# Mutating a nanobody against UPF0102 protein SE15_06040

The target was UPF0102 protein SE15_06040 from Anaerolineae, possibly a single domain of it.

Target sequence: MKNYNHSLGSWGERLAAAYLAERGFEILERNFYTPYGELDLVIRRANEMVFVEVKTRSSEMFGWPELALTPKKRAHLLNAALYYLEQHPEFEGDWRIDVIAIRRVIGKKSPELLWIENVLA

Starting nanobody (the binder, numbered sequentially along the chain): QVQLQESGGGLVQAGGSLRLSCAASGSFRGTLIMDWDRQAPGKQRELVATITSRGSTSYADSVKGRFTISRDNAKNTVYLQMNSLKPEDTAVYYCNALILKTKGKLKDYWGQGTQVTVSS

The two are predicted to dock like this:
Amino acid sequence: MKNYNHSLGSWGERLAAAYLAERGFEILERNFYTPYGELDLVIRRANEMVFVEVKTRSSEMFGWPELALTPKKRAHLLNAALYYLEQHPEFEGDWRIDVIAIRRVIGKKSPELLWIENVLA
Amino acid sequence: QVQLQESGGGLVQAGGSLRLSCAASGSFRGTLIMDWDRQAPGKQRELVATITSRGSTSYADSVKGRFTISRDNAKNTVYLQMNSLKPEDTAVYYCNALILKTKGKLKDYWGQGTQVTVSS
């Protein structure tokens, strides 16, 4: 069970990356480490940079994975994003943080994906 | 509709090799991920290997270094090269394709499975 859950998280991040690439985003980073924590995905389209937190669950139960970010997680993601932007001063466009939530139940129904834009606003 | 057909399974001695194929037919546009899963008797299904539409791959720790997933886009076929096989690799192996449909909906397609048996 541990190996499957570890693989599920990685699978979810790969799905999110492929999904966003299909929608015209360039994937700049995957699992980018910063002093403030890991950025799951850093993506870009034209003058828009997006930092994406990916949440994956394998439950048929009611509801989505908790979509709200705790104050601590919000602070870590914000600081990690700002750290990344500081390293890329040539980028002058807009940026935001999104959440992608994925539910997968093998053998029952297709996975579902929910994309919530600009979660710090 | 997409149909997936696995082939290449069989009986092999430990230390041997097999190459599984998963041929896809029908509308294949929009495939995001193709996976190989396996299920041994009495065990839960396990994700073995993943390949994305852009060629990125990943593997379960139990098969890393021994198995290789690859894709031939011209043939709409995904392969699993399995080397240094162990009795623990005995399972039914399933192919899966995850396709992005219109309006952003995801659709999952599974093959019927192919048996791999590794004798000691």

All structures and binding outcomes here were computed, and none was measured by experiment.

## 1. T52->D and S58->E

Both mutations were in the binder's CDR2. T52 grazed the target's helical R14, while S58 hydrogen-bonded to it and packed against it.

The mutant was predicted to weaken binding, so the starting sequence remained the working design. It could not be placed reliably on the target, which left no contacts to explain why acids near an arginine had not helped.

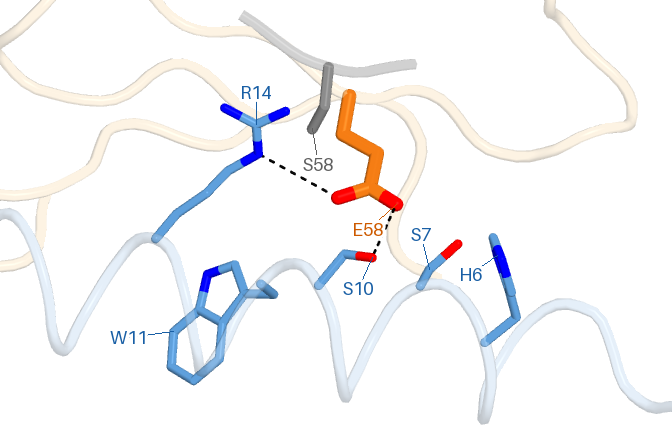
S58->E near target S7, S10, W11 and R14, with the old side chain gray, the new one orange and target residues blue. Here and below, any dashes link polar atoms that lie close in one sampled model; a bond that most other predictions lack is treated as absent in the text.

## 2. S56->R and S58->E

Binder S56 and S58, both in CDR2, each hydrogen-bonded to target R14.

The pair was predicted to destabilize the complex greatly and was dropped. No dependable pose emerged. An arginine at 56 might have been repelled by target R14, though that mutation was not tested alone.

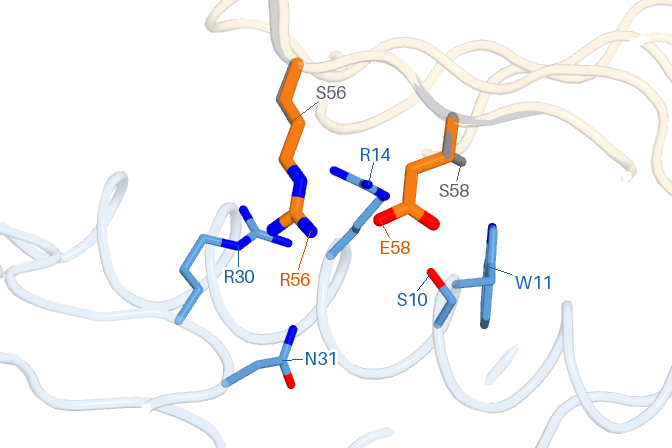
S56->R and S58->E, laid onto the earlier design's pose, near target W11, R14 and R30.

## 3. G30->A and R54->L

Binder G30 in CDR1 had no persistent target contact, and R54 in CDR2 only brushed target A21.

Predicted binding was much weaker, and the working design stood. The binding mode was again uncertain. Glycine permits backbone angles that alanine disfavors, so CDR1 may have been strained, but the two effects could not be separated.

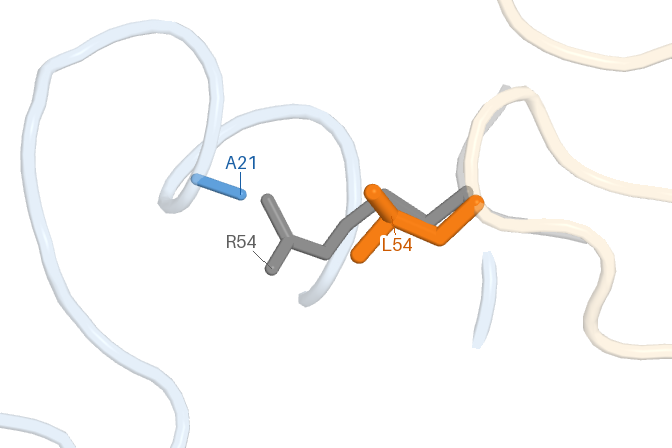
R54->L, laid onto the earlier design's pose, beside target A21.

## 4. T52->D and L98->V

Binder T52 lay at the edge of target R14. L98, in CDR3, packed against target W11, L15 and P111.

This mutant was predicted to strengthen binding greatly and became the working design. D52 formed a salt bridge with target R30, and V98 kept L15 and P111. Binder D37 gained a salt bridge and N96 a hydrogen bond, both to target R104, while binder L106 reached target Y19. The shorter valine may have let the binder settle closer, with the aspartate adding a complementary charge.

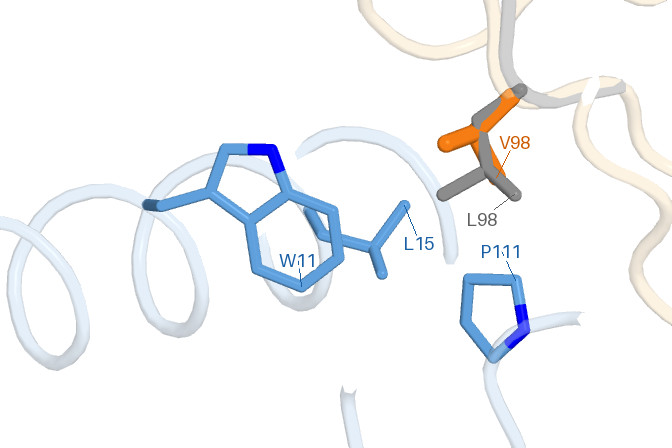
L98->V among target W11, L15 and P111.

## 5. S58->E

Binder S58 still hydrogen-bonded to target R14 and rested against it.

Predicted stability was essentially unchanged, and serine was kept. E58 made a salt bridge with target R14 and a hydrogen bond to S10, but binder D37 lost its bridge to target R104, so gains and losses may have cancelled. This sequence differed from the poorly faring mutant 1 only by L98->V, which suggested that the valine mattered.

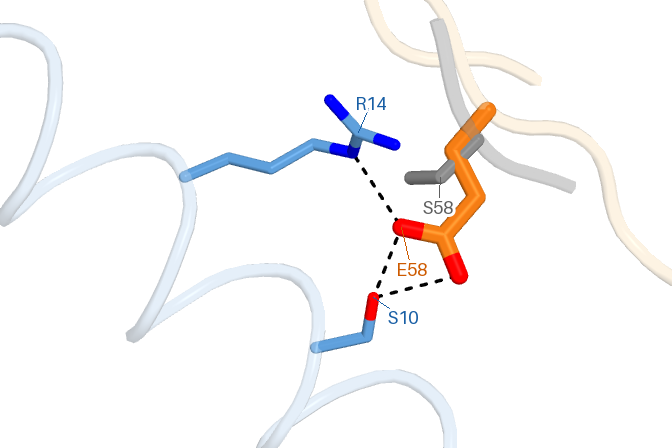
S58->E beside target S10 and R14.

## 6. S58->Q and G104->M

Alongside S58, a partner of target R14, this mutant changed binder G104 in CDR3, which lightly touched target Y19 and R23.

The mutations were predicted to destabilize the complex and were not retained. Q58 hydrogen-bonded to target S10 and R14, while M104 found no lasting partner. Binder D37 lost target R104, and binder L100 lost target E22. Since a long side chain had been tolerated at 58, reduced CDR3 flexibility was a plausible but untested cause.

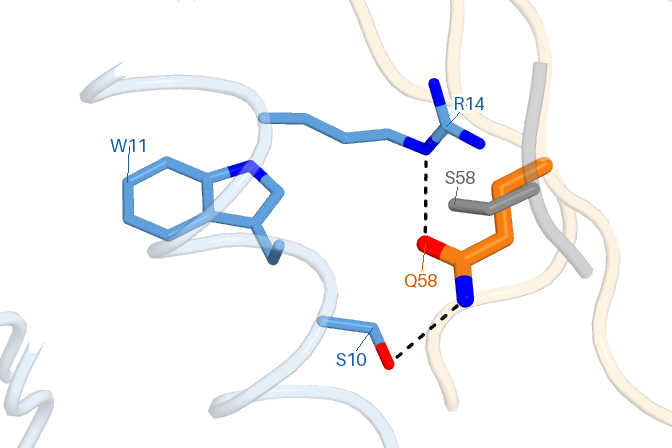
S58->Q near target S10, W11 and R14.

## 7. I33->A and D108->E

Binder I33 in CDR1 packed against target W11, R14 and L15. Binder D108 in CDR3 hydrogen-bonded to target S110 and lay against S110 and P111.

A large loss of predicted binding ruled the mutant out. A33 scarcely reached target L15. E108 gained a salt bridge to target R104, while binder D37 lost its own. A gap left by alanine against the helix was the likelier cause.

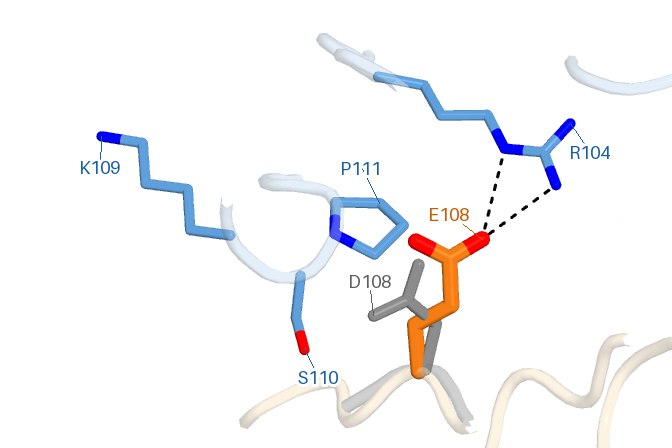
D108->E near target R104, K109, S110 and P111.

## 8. L32->F and S56->D

Binder L32 in CDR1 sat against target L15, A18 and Y19, and S56 hydrogen-bonded to target R14.

The complex was predicted to be far less stable, so the working design was unchanged. Neither new residue held a consistent contact, and binder V98, L100 and L106 each lost packing on the target helix. The bulky ring may have displaced the loops, and the acid evidently did not pair with R14.

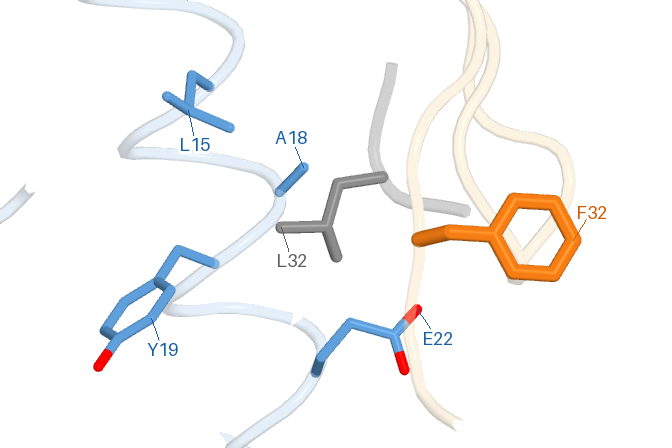
L32->F beside target L15, A18, Y19 and E22.

## 9. L32->V and D108->M

Binder L32 covered target L15, A18 and Y19, while binder D108 engaged target S110 and P111.

The prediction showed little change in binding, and neither mutation was carried forward. V32 touched only target A18. M108 packed along target K109, S110 and P111, with a backbone hydrogen bond to K109, and binder D52 switched its salt bridge from target R30 to R14. The methionine's packing may have offset what valine gave up.

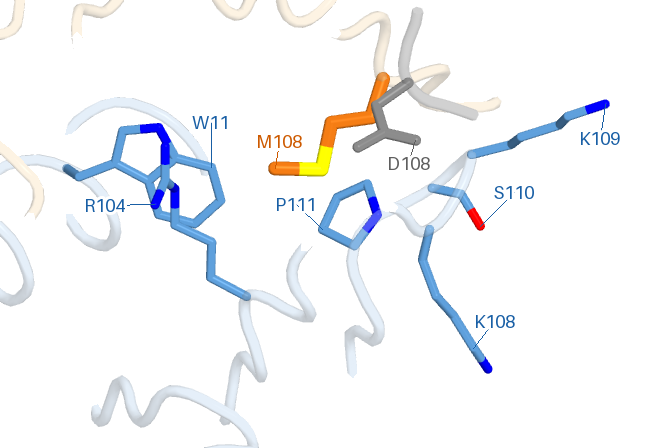
D108->M near target R104, K109, S110 and P111.

## 10. R54->L

In the working design, binder R54 lay close to target R30, putting like charges together.

This single mutation was predicted to stabilize the complex greatly, and it entered the working design. L54 packed on target A21, binder D52 gained packing on target R14, and binder D35 and V98 on target W11. Leucine probably relieved repulsion while covering a small nonpolar patch. Its different showing in mutant 3 could have reflected G30->A or the absence of D52 and V98.

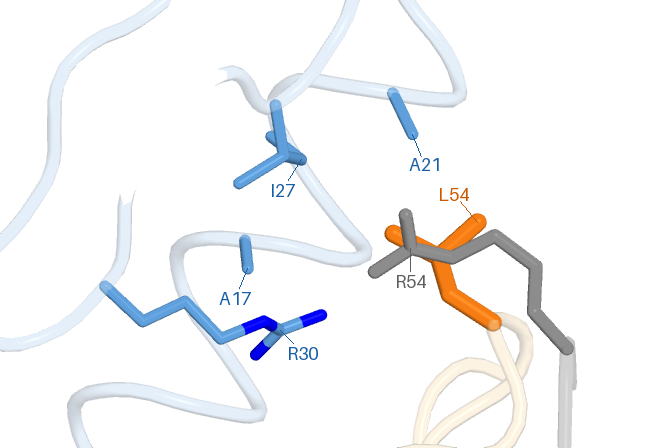
R54->L near target A17, A21, I27 and R30.

## 11. L32->F

Binder L32 now packed against target L15, A18, Y19 and E22.

Phenylalanine was predicted to weaken binding, and leucine stayed. F32 reached the same residues, but binder L100 lost target Y19 and binder L47 lost target L8. The rigid ring probably fitted less well and nudged its neighbors.

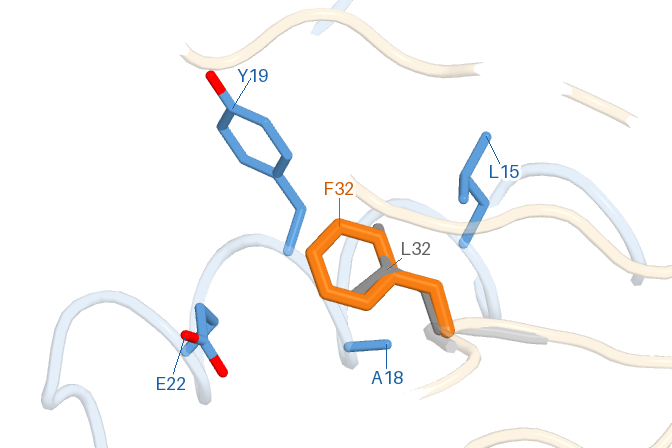
L32->F against target L15, A18, Y19 and E22.

## 12. L32->I and T50->L

Binder L32 spanned the target helix from L15 to E22, and T50 in CDR2 packed on target W11 and R14.

Together the mutations were predicted to destabilize the complex severely, and both were discarded. I32 kept only target L15 and A18. L50 retained threonine's partners, but binder L47 lost target L8 and R104. Altered branching at 32 or extra bulk at 50 could have shifted the fit.

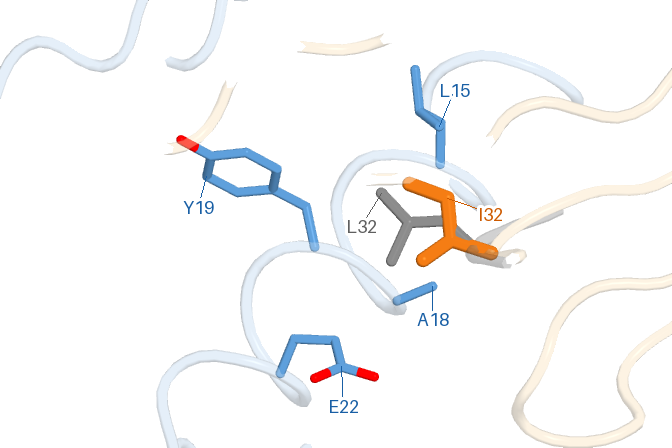
L32->I near target L15, A18, Y19 and E22.

## 13. K101->M

Binder K101 in CDR3 made no regular contact with the target.

The mutation was predicted to leave binding about the same and was not adopted. M101 also stayed clear of the target, which probably explained why the charge mattered so little.

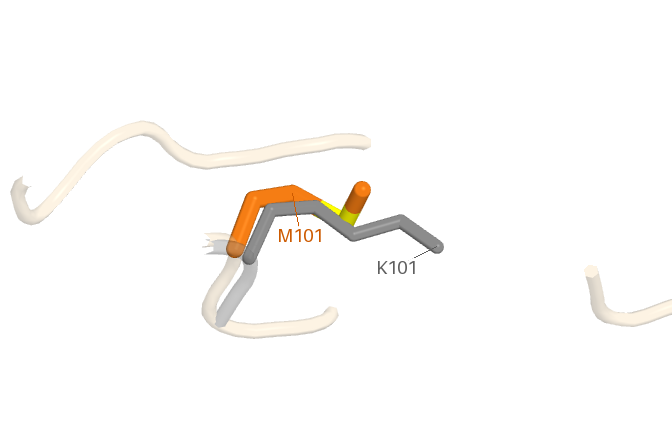
K101->M, with no target residue near enough to be drawn.

## 14. K107->G and D108->S

In CDR3, binder K107 skimmed target S110, while D108 hydrogen-bonded to S110 and packed on it and P111.

Predicted stability hardly moved, so the working design was retained. G107 remained marginal. S108 lost target P111 but kept the backbone hydrogen bond to target S110, and binder L106 added another. This edge seemed to rely more on backbone bonding than on charge.

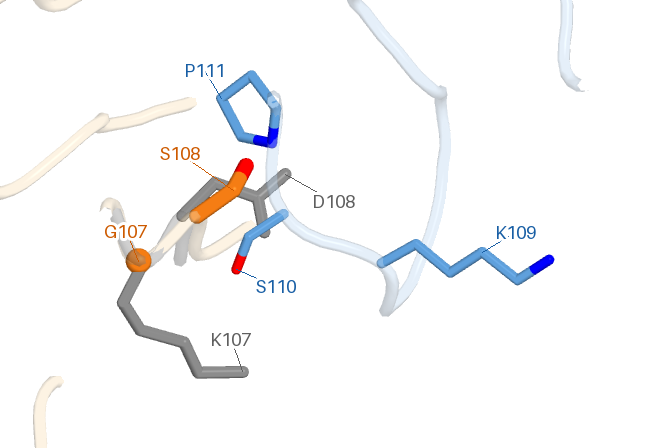
K107->G and D108->S beside target K109, S110 and P111.

## 15. L32->F and S56->N

Binder L32 lay against target L15, A18, Y19 and E22, and S56 hydrogen-bonded to target R14.

The mutant was predicted to weaken binding sharply and was set aside. F32 held only target E22, and N56 merely grazed target R14 and R30. The drop exceeded that for L32->F alone, suggesting that serine's small size and hydrogen bond were valuable.

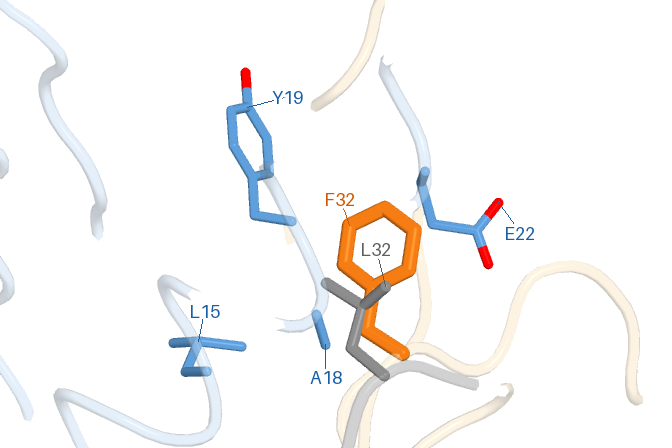
L32->F near target L15, A18, Y19 and E22.

## 16. L32->R and I33->V

These neighboring CDR1 residues shared target L15. Binder L32 also touched target A18, Y19 and E22, and I33 touched W11 and R14.

Strong destabilization was predicted, and neither mutation was kept. R32 formed a salt bridge with target E22 but lost L15 and Y19, while V33 lost target R14. The new charge pair apparently could not repay the missing packing.

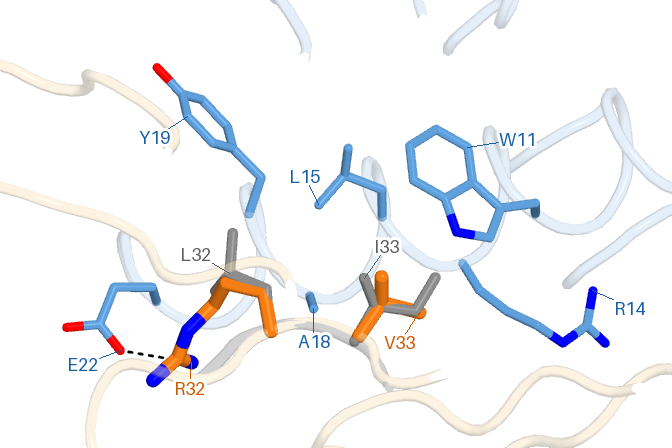
L32->R and I33->V along target W11, R14, L15, A18, Y19 and E22.

## 17. L32->T and D108->Y

Binder L32 packed along the target helix, and binder D108 sat against target S110 and P111.

Binding was predicted to be far weaker, leaving the working design in place. T32 had no stable contact. Y108 spread over target W11, R104, K108, K109 and P111, but binder N96 lost its hydrogen bond to target R104 and binder V98 lost target P111. Either the polar threonine or crowding by tyrosine could have been responsible.

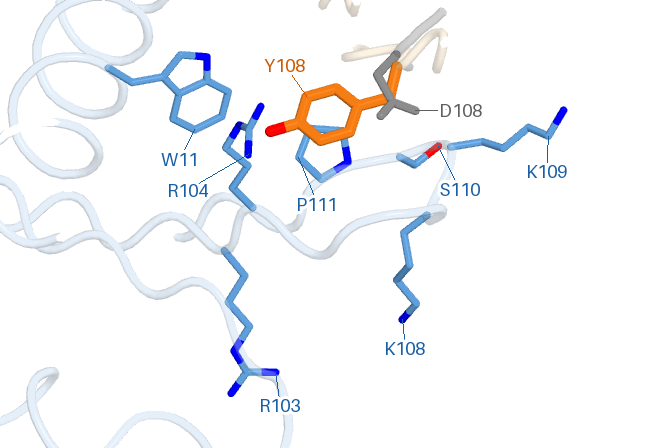
D108->Y near target W11, R104, K108, K109 and P111.

## The final design

Mutant 10, carrying T52->D, R54->L and L98->V, was the best overall. It was predicted to bind far more strongly than the start, with a confidently modelled interface.

Final sequence: QVQLQESGGGLVQAGGSLRLSCAASGSFRGTLIMDWDRQAPGKQRELVATIDSLGSTSYADSVKGRFTISRDNAKNTVYLQMNSLKPEDTAVYYCNAVILKTKGKLKDYWGQGTQVTVSS

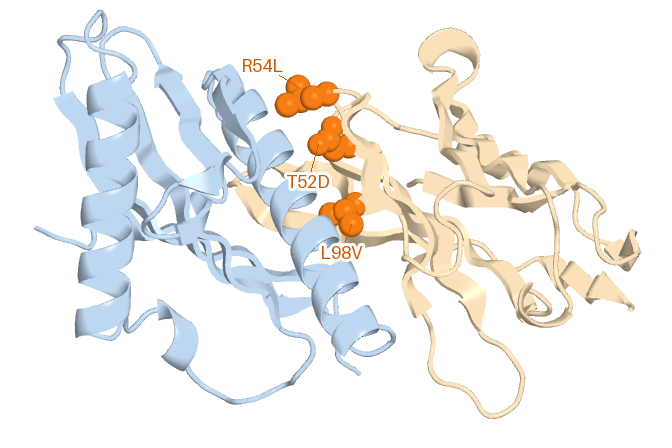
The whole final complex, with the target pale blue, the binder pale orange and side chains that differ from the start as orange spheres.

## What this target wants from a binder

The predictions favored well-fitted aliphatic side chains along the target helix from W11 to E22: binder L32, I33, L54, V98 and L100. Leucine at 32 was never bettered. Phenylalanine fared worse, and valine was tolerated in its one pairing, with D108->M. Both mutants that shortened I33 did badly, though each carried a second mutation.

The target's arginines favored acidic or small polar partners. Binder D35, D37 and N96 held target R104, and binder D52 paired with target R30. Binder T50, S56, S58 and the T57 backbone surrounded target R14. Every mutant replacing S56 did badly, again never in isolation, whereas position 58 accepted glutamate once V98 was present.

At the margins, binder L47 packed on target S7, L8 and W11, and binder R45 and W110 on target I106. Binder position 108 made a backbone hydrogen bond near target S110 and did not seem to need an acid.

The predictions argued against a positive charge near target R30, an aromatic ring at binder 32, and new salt bridges that came at the cost of packing on the helix.